# Mutating an antibody Fv against ribosomal protein S8

The target was ribosomal protein S8 from an unclassified Nitzschia, possibly just one domain of it. The site consisted mostly of strands and loops, with a small contribution from a helix.

Target sequence: MITDRISYIITRIKNAVTIKHEILIFSFTKISLSIFRIFKKEGFIKDFKISPNNKKLIILLKYEKISNKPMFKKIKQISKPSLRTYMSSNKLSKLLDHNGITLLSTSKGILTNKRAKELHLGGEILCYIW

Starting Fv: VH: EVQLQQSGPELVQPGASVKISCKTSGYDLTDNHIHWVKQSHGKSLEWIGGIWHGYDSTSYKQSFKDKATLTVDKSSSTAYMELNSLTSEDSAVYYCATFLFDYWGQGTLVTVSA VL: DILLTQSPAILSVSPGERVSFSCRASQSVEEAFHWFQQRINGSPRLLIEYGDDLASGIPSRFSGSGSGTDFTLTINSVESEDIADYYCQQLMSRPKTFGSGTKLEIK

Computed backbone of the complex, before any changes:
Amino acid sequence: MITDRISYIITRIKNAVTIKHEILIFSFTKISLSIFRIFKKEGFIKDFKISPNNKKLIILLKYEKISNKPMFKKIKQISKPSLRTYMSSNKLSKLLDHNGITLLSTSKGILTNKRAKELHLGGEILCYIW
Amino acid sequence: EVQLQQSGPELVQPGASVKISCKTSGYDLTDNHIHWVKQSHGKSLEWIGGIWHGYDSTSYKQSFKDKATLTVDKSSSTAYMELNSLTSEDSAVYYCATFLFDYWGQGTLVTVSA
Amino acid sequence: DILLTQSPAILSVSPGERVSFSCRASQSVEEAFHWFQQRINGSPRLLIEYGDDLASGIPSRFSGSGSGTDFTLTINSVESEDIADYYCQQLMSRPKTFGSGTKLEIK
């Protein structure tokens, strides 16, 4: 279930940034790659690499230069196994009024709310990152 | 293919400074980190610090904060480490390495004369 | 700082023997862990990356195992070209740290 994968990723990130780790390693999956590609583009992580044997995804964590605080200020899972949450494309503008990004699972894959609106796609709301 | 080419050996006087270069090919310094590592004769490897120019991110091991200065010149694809106020304890081989330590320079021997 | 304890300091073996190198981290580094070979007058050479992945161009007689705190490098059948110092490294946290090394000698 995608909601279980999101929960795992969020928990791993929160734990790693609390103790100021520089690297976080996951088993490689297409879903995790999609999420961390977005996180790099949005500036929440330094970078990611795929191991040579394609078994591992290596995440380079990012911290504010002066304060040393995590770039992830708040991460909230929205759709959970107990209550799956969806939103149509015409309602995505409500999410753009918030100072963060929302990840959606759409027919075109994992997208931000901004990108999903541009493509006129709705989907399952995975998490909110501020 | 990634290659890191370091500047040649240095023989320097105590109290002087030295600047070691690490020229990269196949490795974009605007998007990648370079590490610097010290190895005293017959001793283990010691991380000095790293620089990621594209994110204006430089980090140092505490013991090297006042000893080493890391810079990058992206136009020449070259990373630099300057060591100041040299003493005999700074005599070592110095390496540059890629972000994940999969590629290393050939090493630069620095000898601080007695 | 994450301390890496390598044991033993010196391994002396005959050609063709199996040999294992041990490295223990003072706290979990998950899979952010490498093994290096360094021949006399040479640069460190990556052997095993991320705990158990054989690096490009490394002979299959080398293997790595472990995750978290306890890591092992194994040479299935030692050859004379394997005479070198071997170092473990963690890259989980700053400062990046290396073990003190294990010297491999051939009897």
């Amino acid at each position: 279930m995608i909601t279980d994968r999101i929960s795992y990723i969020i928990t791993r990130i929160k734990n790693a940034v609390t103790i100021k780790h520089e690297i976080l390693i996951f088993s490689f999956t297409k879903i995790s790659l999609s999420i961390f590609r977005i996180f790099k583009k949005e500036g929440f992580i330094k970078d990611f690499k795929i191991s040579p044997n394609n078994k591992k995804l290596i995440i380079l964590l990012k911290y504010e230069k002066i304060s040393n605080k995590p770039m992830f200020k708040k991460i909230k899972q929205i759709s959970k196994p107990s209550l799956r949450t969806y939103m149509s494309s015409n309602k995505l503008s409500k999410l753009l009024d918030h100072n963060g990004i929302t990840l959606l699972s759409t027919s075109k894959g994992i997208l931000t709310n901004k990108r999903a609106k541009e493509l006129h796609l709705g989907g399952e709301i995975l998490c909110y990152i501020w | 293919e990634v290659q890191l080419q370091q500047s040649g050996p240095e023989l320097v006087q105590p109290g002087a400074s030295v600047k070691i270069s690490c020229k990269t090919s196949g490795y974009d310094l605007t998007d990648n980190h370079i590490h610097w590592v010290k190895q005293s004769h017959g001793k283990s490897l010691e991380w000095i610090g790293g620089i990621w120019h594209g994110y204006d991110s430089t980090s140092y091991k505490q013991s090297f904060k006042d000893k080493a200065t890391l810079t990058v010149d992206k136009s020449s694809s070259t990373a630099y480490m300057e060591l100041n106020s040299l003493t005999s304890e700074d005599s070592a081989v110095y390496y540059c390495a890629t972000f994940l330590f999969d590629y290393w320079g050939q090493g630069t021997l620095v000898t601080v004369s007695a | 700082d994450i301390l890496l304890t390598q044991s033993p300091a010196i391994l002396s073996v005959s050609p063709g023997e199996r040999v294992s190198f041990s490295c223990r981290a003072s706290q979990s580094v998950e899979e952010a862990f490498h093994w290096f070979q360094q021949r006399i007058n040479g640069s460190p050479r990556l052997l095993i990356e991320y705990g158990d992945d054989l690096a490009s161009g490394i002979p299959s007689r080398f293997s790595g195992s472990g995750s978290g705190t306890d890591f092992t490098l194994t040479i299935n059948s030692v050859e004379s070209e394997d005479i070198a110092d071997y170092y473990c490294q963690q890259l989980m946290s700053r400062p990046k740290t290396f073990g003190s090394g294990t010297k491999l000698e051939i009897k």

All structures and binding effects here came from computation, not experiment. Numbering is sequential along each chain. Binder residues are marked VH or VL, and all others belong to the target.

## 1. VL position 94

Predicted binding was essentially unchanged after mutating VL arginine 94 to proline. This CDR-L3 arginine had packed against Glu22 and formed a salt bridge with it. Proline kept only the packing, suggesting that the charge was dispensable.

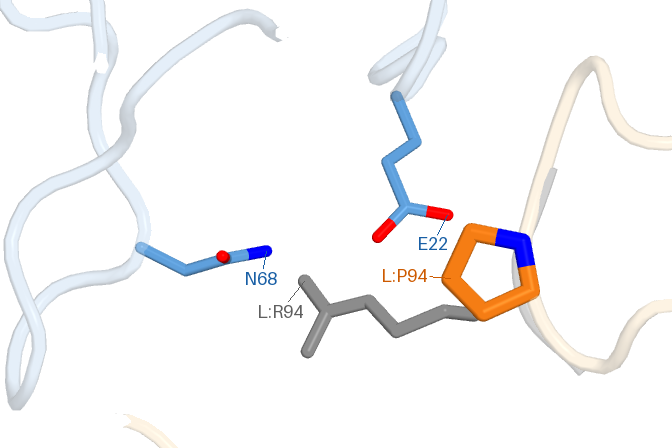
VL arginine 94 to proline beside Glu22 and Asn68, with the old side chain gray, the new one orange and target residues blue. Here and below, any dashes link polar atoms that lie close in one sampled model; some don't hold up in repeat predictions, and the text doesn't count them.

## 2. VH position 100

Mutating VH leucine 100 to asparagine gave a candidate expected to bind like the running best. The CDR-H3 leucine had rested against Lys49, whereas asparagine found no stable partner. VH Tyr55 picked up packing against Lys46, which may have compensated.

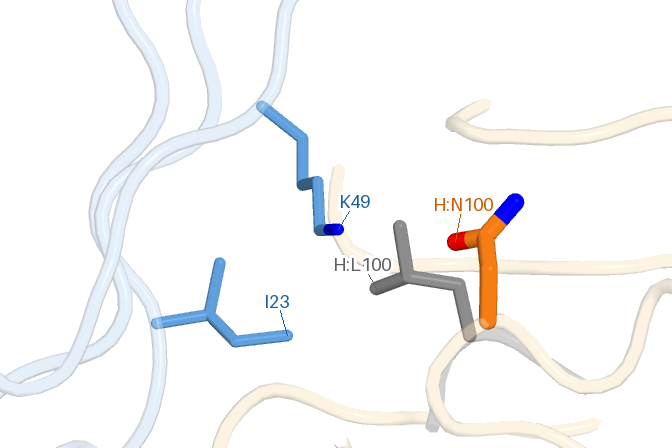
VH leucine 100 to asparagine, with Ile23 and Lys49.

## 3. VL position 93

Against the running best, VL serine 93 to alanine was computed to be about equivalent. Serine had only grazed His21 and Glu22, and alanine just brushed His21, so the hydroxyl apparently contributed little.

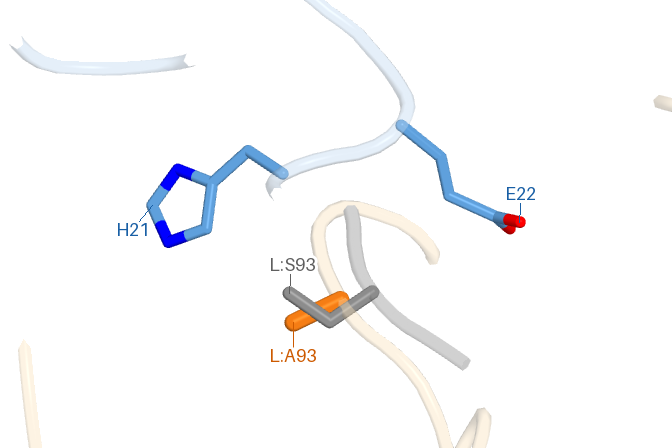
VL serine 93 to alanine, with His21 and Glu22.

## 4. VL position 52

Applied to the running best, VL aspartate 52 to tyrosine was neutral for predicted binding. A CDR-L2 salt bridge to Lys56 became a glancing contact. VL Tyr50 also lost its backbone hydrogen bond to Lys56, and VL Glu49 its packing on Pro52.

However, VL Glu31 now paired with Lys56, while VH Tyr55 packed on Lys46 and VH Leu100 on Ile58. These gains plausibly balanced the losses.

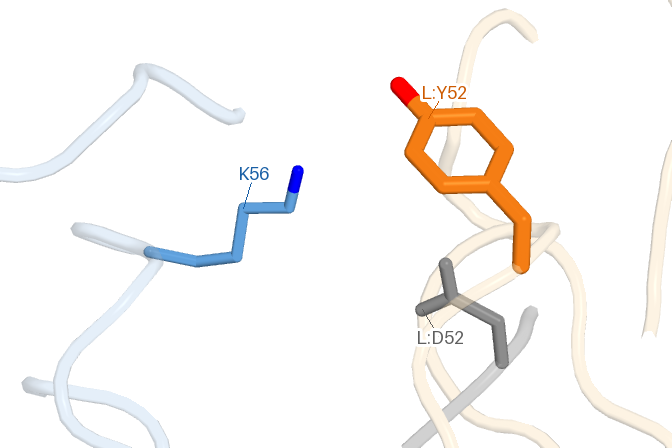
VL aspartate 52 to tyrosine, with Lys56.

## 5. VL positions 31 and 50

The model suggested that VL glutamate 31 to isoleucine, with VL tyrosine 50 to asparagine, left affinity about where it was. In CDR-L1, isoleucine packed against Ile25 and Lys56, which glutamate had only skimmed. Asparagine kept the tyrosine's packing on Lys56 but lost its backbone hydrogen bond and its contacts with Ile25, Ser51 and Ile58. With VH Leu100 reaching Ile58, the hydrophobic contact seemed to have been redistributed.

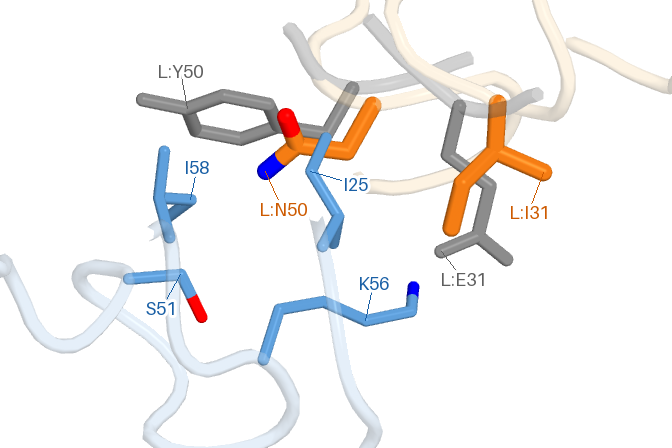
VL glutamate 31 to isoleucine and VL tyrosine 50 to asparagine, with Ile25, Ser51, Lys56 and Ile58.

## 6. VL positions 31 and 49

Modelled binding held steady after mutating VL glutamate 31 to valine and VL glutamate 49 to leucine. Valine packed against Ile25 and Lys56, leucine preserved the framework contact with Pro52, and VL Ala32 gained packing on Ile23. Why the extra nonpolar contact brought no benefit was unclear.

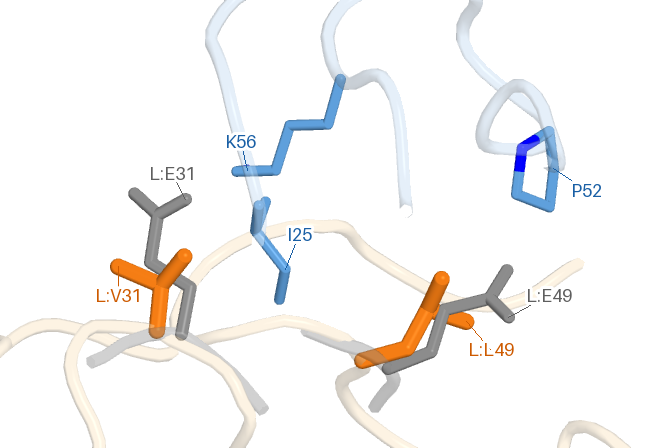
VL glutamate 31 to valine and VL glutamate 49 to leucine, with Ile25, Pro52 and Lys56.

## 7. VL position 52

With VL aspartate 52 mutated to glutamate, the candidate was predicted to match the running best. Despite keeping the charge, the longer side chain lost the Lys56 salt bridge. As in candidate 4, the VL Glu49 packing and VL Tyr50 hydrogen bond disappeared, and VH Tyr55 met Lys46. Both substitutions implied that this salt bridge was expendable.

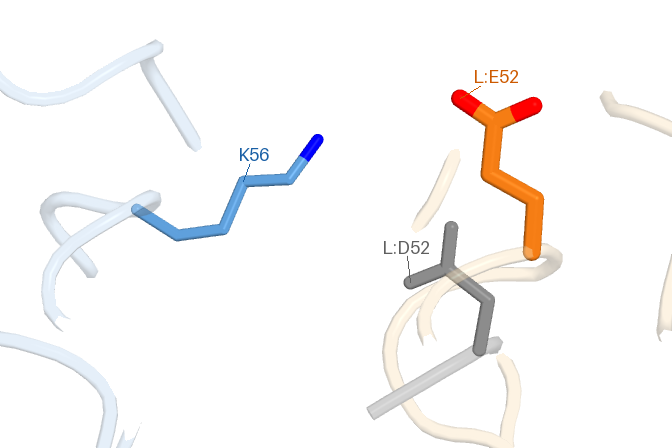
VL aspartate 52 to glutamate, with Lys56.

## 8. VL position 91

Compared with the running best, VL leucine 91 to arginine was far weaker in the prediction. The CDR-L3 leucine had packed against Ile23. The mutant could not be placed reliably, so its contacts were unknown, but a long, charged side chain would probably suit that hydrophobic contact poorly.

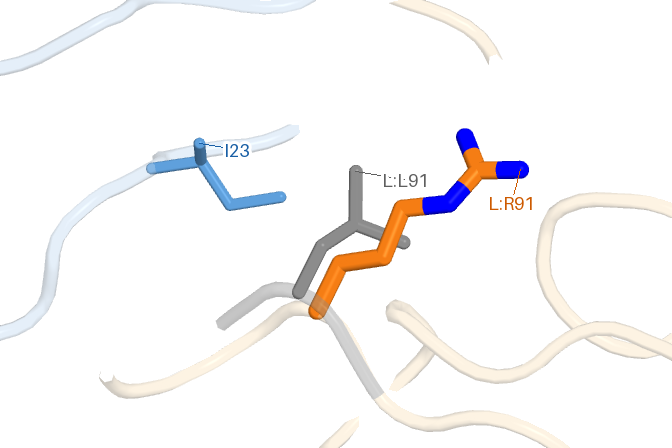
VL leucine 91 to arginine, with Ile23.

## 9. VL position 94

Mutating VL arginine 94 to phenylalanine disfavored predicted binding and left no trustworthy binding geometry. Losing the Glu22 salt bridge was an insufficient explanation, since proline had lost it harmlessly. The bulky aromatic ring may instead have been hard to accommodate.

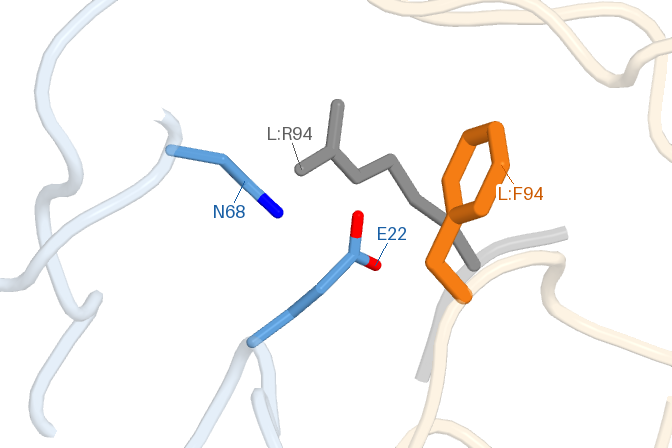
VL arginine 94 to phenylalanine, with Glu22 and Asn68.

## 10. VL positions 53 and 96

The model put affinity lower after VL aspartate 53 to phenylalanine together with VL lysine 96 to serine. The CDR-L2 aspartate had hydrogen-bonded to Asn53 and paired with Lys56, while the CDR-L3 lysine had paired with Glu22. Neither replacement could form a salt bridge, a plausible cause, but the complex was too uncertain to interpret and neither mutation was tested alone.

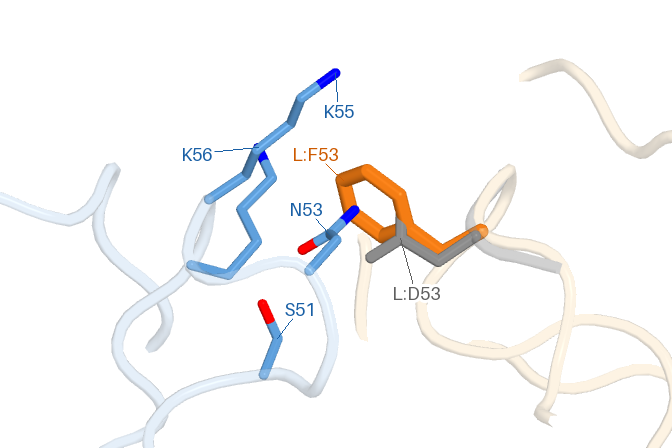
VL aspartate 53 to phenylalanine, with Ser51, Asn53, Lys55 and Lys56.

## 11. VH position 32

Computed binding stayed much the same after mutating VH asparagine 32 to aspartate. A CDR-H1 hydrogen bond to Lys49 became a salt bridge. Exchanging one polar interaction for another may have gained little once the cost of desolvating the charge was paid. The starting Fv remained the running best.

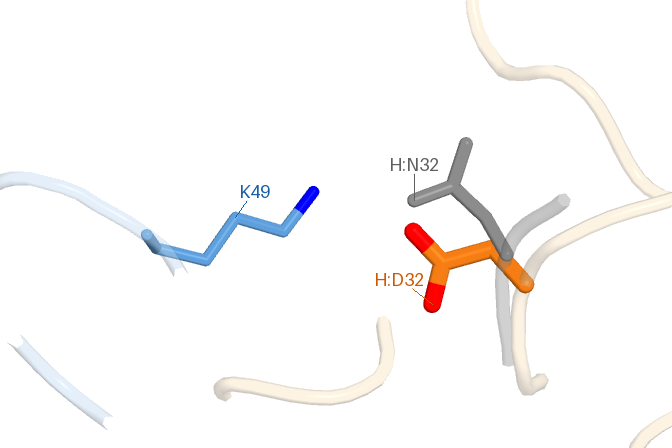
VH asparagine 32 to aspartate, with Lys49.

## 12. VH position 57

Mutating VH serine 57 to aspartate produced a stronger predicted binder. The CDR-H2 serine had scarcely reached Lys46, whereas aspartate formed a salt bridge with it. Unlike candidate 11, this added an interaction where there had been almost none, which probably explained the gain. It became the running best.

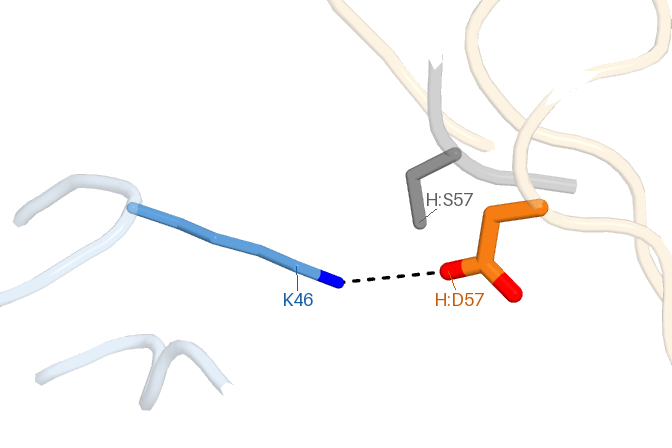
VH serine 57 to aspartate, with Lys46.

## 13. VL position 92

Against the new running best, VL methionine 92 to glutamate was computed to be weaker. Glutamate retained the His21 packing and the main-chain hydrogen bond with Glu22, and added a hydrogen bond to His21 and packing on Ile23. Elsewhere, VL Asp53 lost its hydrogen bond to Asn53. That loss, or the cost of holding a carboxylate near Ile23 and Glu22, may have outweighed the additions. Methionine was retained.

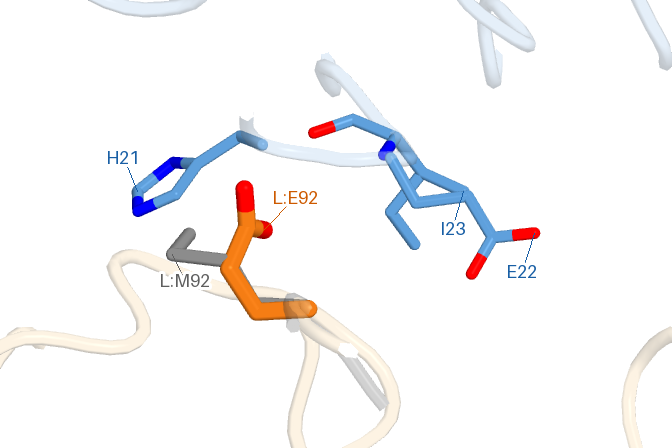
VL methionine 92 to glutamate, with His21, Glu22 and Ile23.

## 14. VH position 29 and VL position 92

Applied together, VH leucine 29 to phenylalanine and VL methionine 92 to isoleucine strongly favored predicted binding. Neither side chain at VH 29, in CDR-H1, made lasting contact with the target. Isoleucine kept methionine's His21 packing and Glu22 main-chain bond, and VH Tyr55 gained packing on Lys62.

These contacts hardly explained so large a gain. Either mutation might have steadied its loop, but neither could be credited alone. Both were carried into the running best.

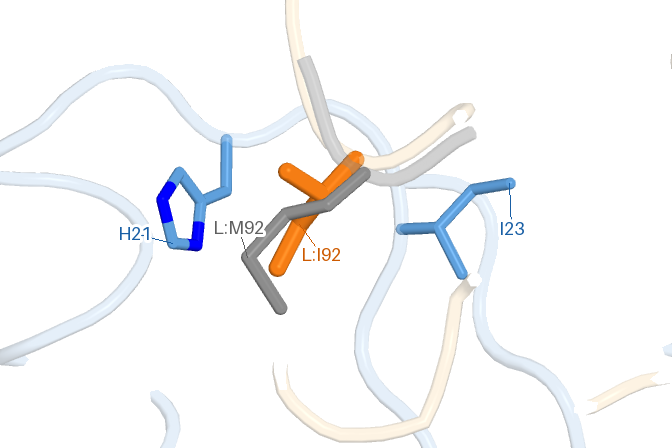
VL methionine 92 to isoleucine, with His21 and Ile23.

## 15. VH position 56 and VL position 92

The model suggested that VH aspartate 56 to glutamate, with VL isoleucine 92 to methionine, lowered affinity. The CDR-H2 aspartate had held Lys65 through a salt bridge and a backbone hydrogen bond. Glutamate kept neither, and VH Tyr55 came away from Lys62. Methionine preserved isoleucine's contacts and added a main-chain bond to Ile23.

The longer acid may have fitted poorly, although the reversion could also have contributed. Neither mutation was kept.

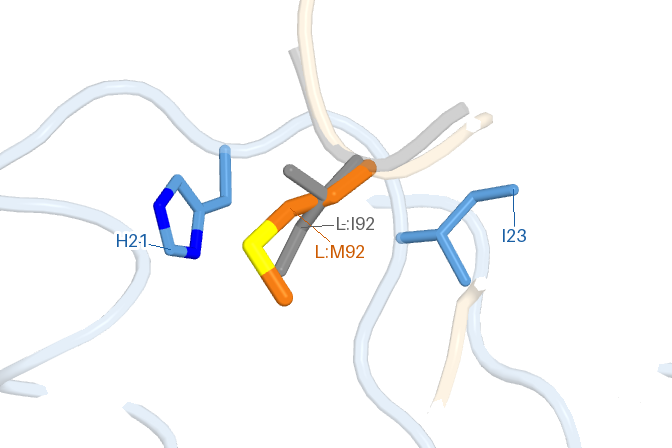
VL isoleucine 92 to methionine, with His21 and Ile23.

## 16. VH position 55 and VL position 53

Predicted binding fell sharply after mutating VH tyrosine 55 to threonine and VL aspartate 53 to tryptophan. Threonine lost the CDR-H2 packing on Lys62. Tryptophan lay against Pro52, giving up aspartate's hydrogen bond to Asn53 and its packing and salt bridge with Lys56. VL Glu31 paired with Lys56 instead, apparently without making up the difference. Either mutation, or both, could have caused the drop.

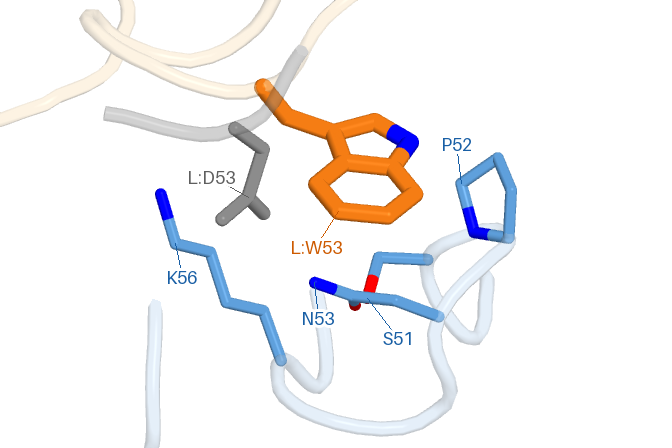
VL aspartate 53 to tryptophan, with Ser51, Pro52, Asn53 and Lys56.

## What the target wants from a binder

Candidate 14 was the best overall, combining VH serine 57 to aspartate, VH leucine 29 to phenylalanine and VL methionine 92 to isoleucine. It was predicted to bind far better than the starting Fv, with a confidently modelled interface.

Final Fv: VH: EVQLQQSGPELVQPGASVKISCKTSGYDFTDNHIHWVKQSHGKSLEWIGGIWHGYDDTSYKQSFKDKATLTVDKSSSTAYMELNSLTSEDSAVYYCATFLFDYWGQGTLVTVSA VL: DILLTQSPAILSVSPGERVSFSCRASQSVEEAFHWFQQRINGSPRLLIEYGDDLASGIPSRFSGSGSGTDFTLTINSVESEDIADYYCQQLISRPKTFGSGTKLEIK

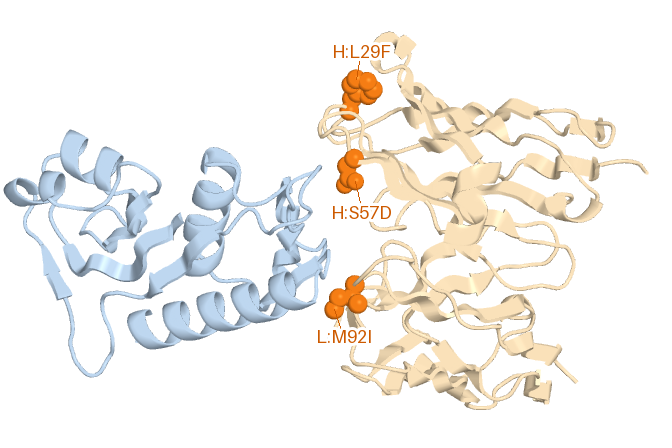
The final complex, with the target pale blue, the binder pale orange and side chains that differ from the start as orange spheres.

The predictions favored short acidic side chains facing the target's lysines: VH Asp57 at Lys46 and, on evidence from paired mutations only, VH Asp56 at Lys65 and VL Asp53 at Lys56. They also favored nonpolar packing, with VL Leu91 on Ile23 and VH Tyr55 on Lys62. VL Ile92, lying against His21 and bonded to the Glu22 main chain, did best in combination with VH Phe29.

VH Trp52 on Lys46, VH Phe99 on Leu60 and VL Glu30 paired with Arg12 also formed part of the interface but were never varied. VH 32 and 100 and VL 31, 49, 50, 52 and 93 tolerated the substitutions tried.

The modelled results argued against arginine at VL 91, glutamate at VL 92 and phenylalanine at VL 94. More tentatively, they disfavored aromatics at VL 53, a longer acid at VH 56, and shortening VH Tyr55 or VL Lys96, a partner of Glu22.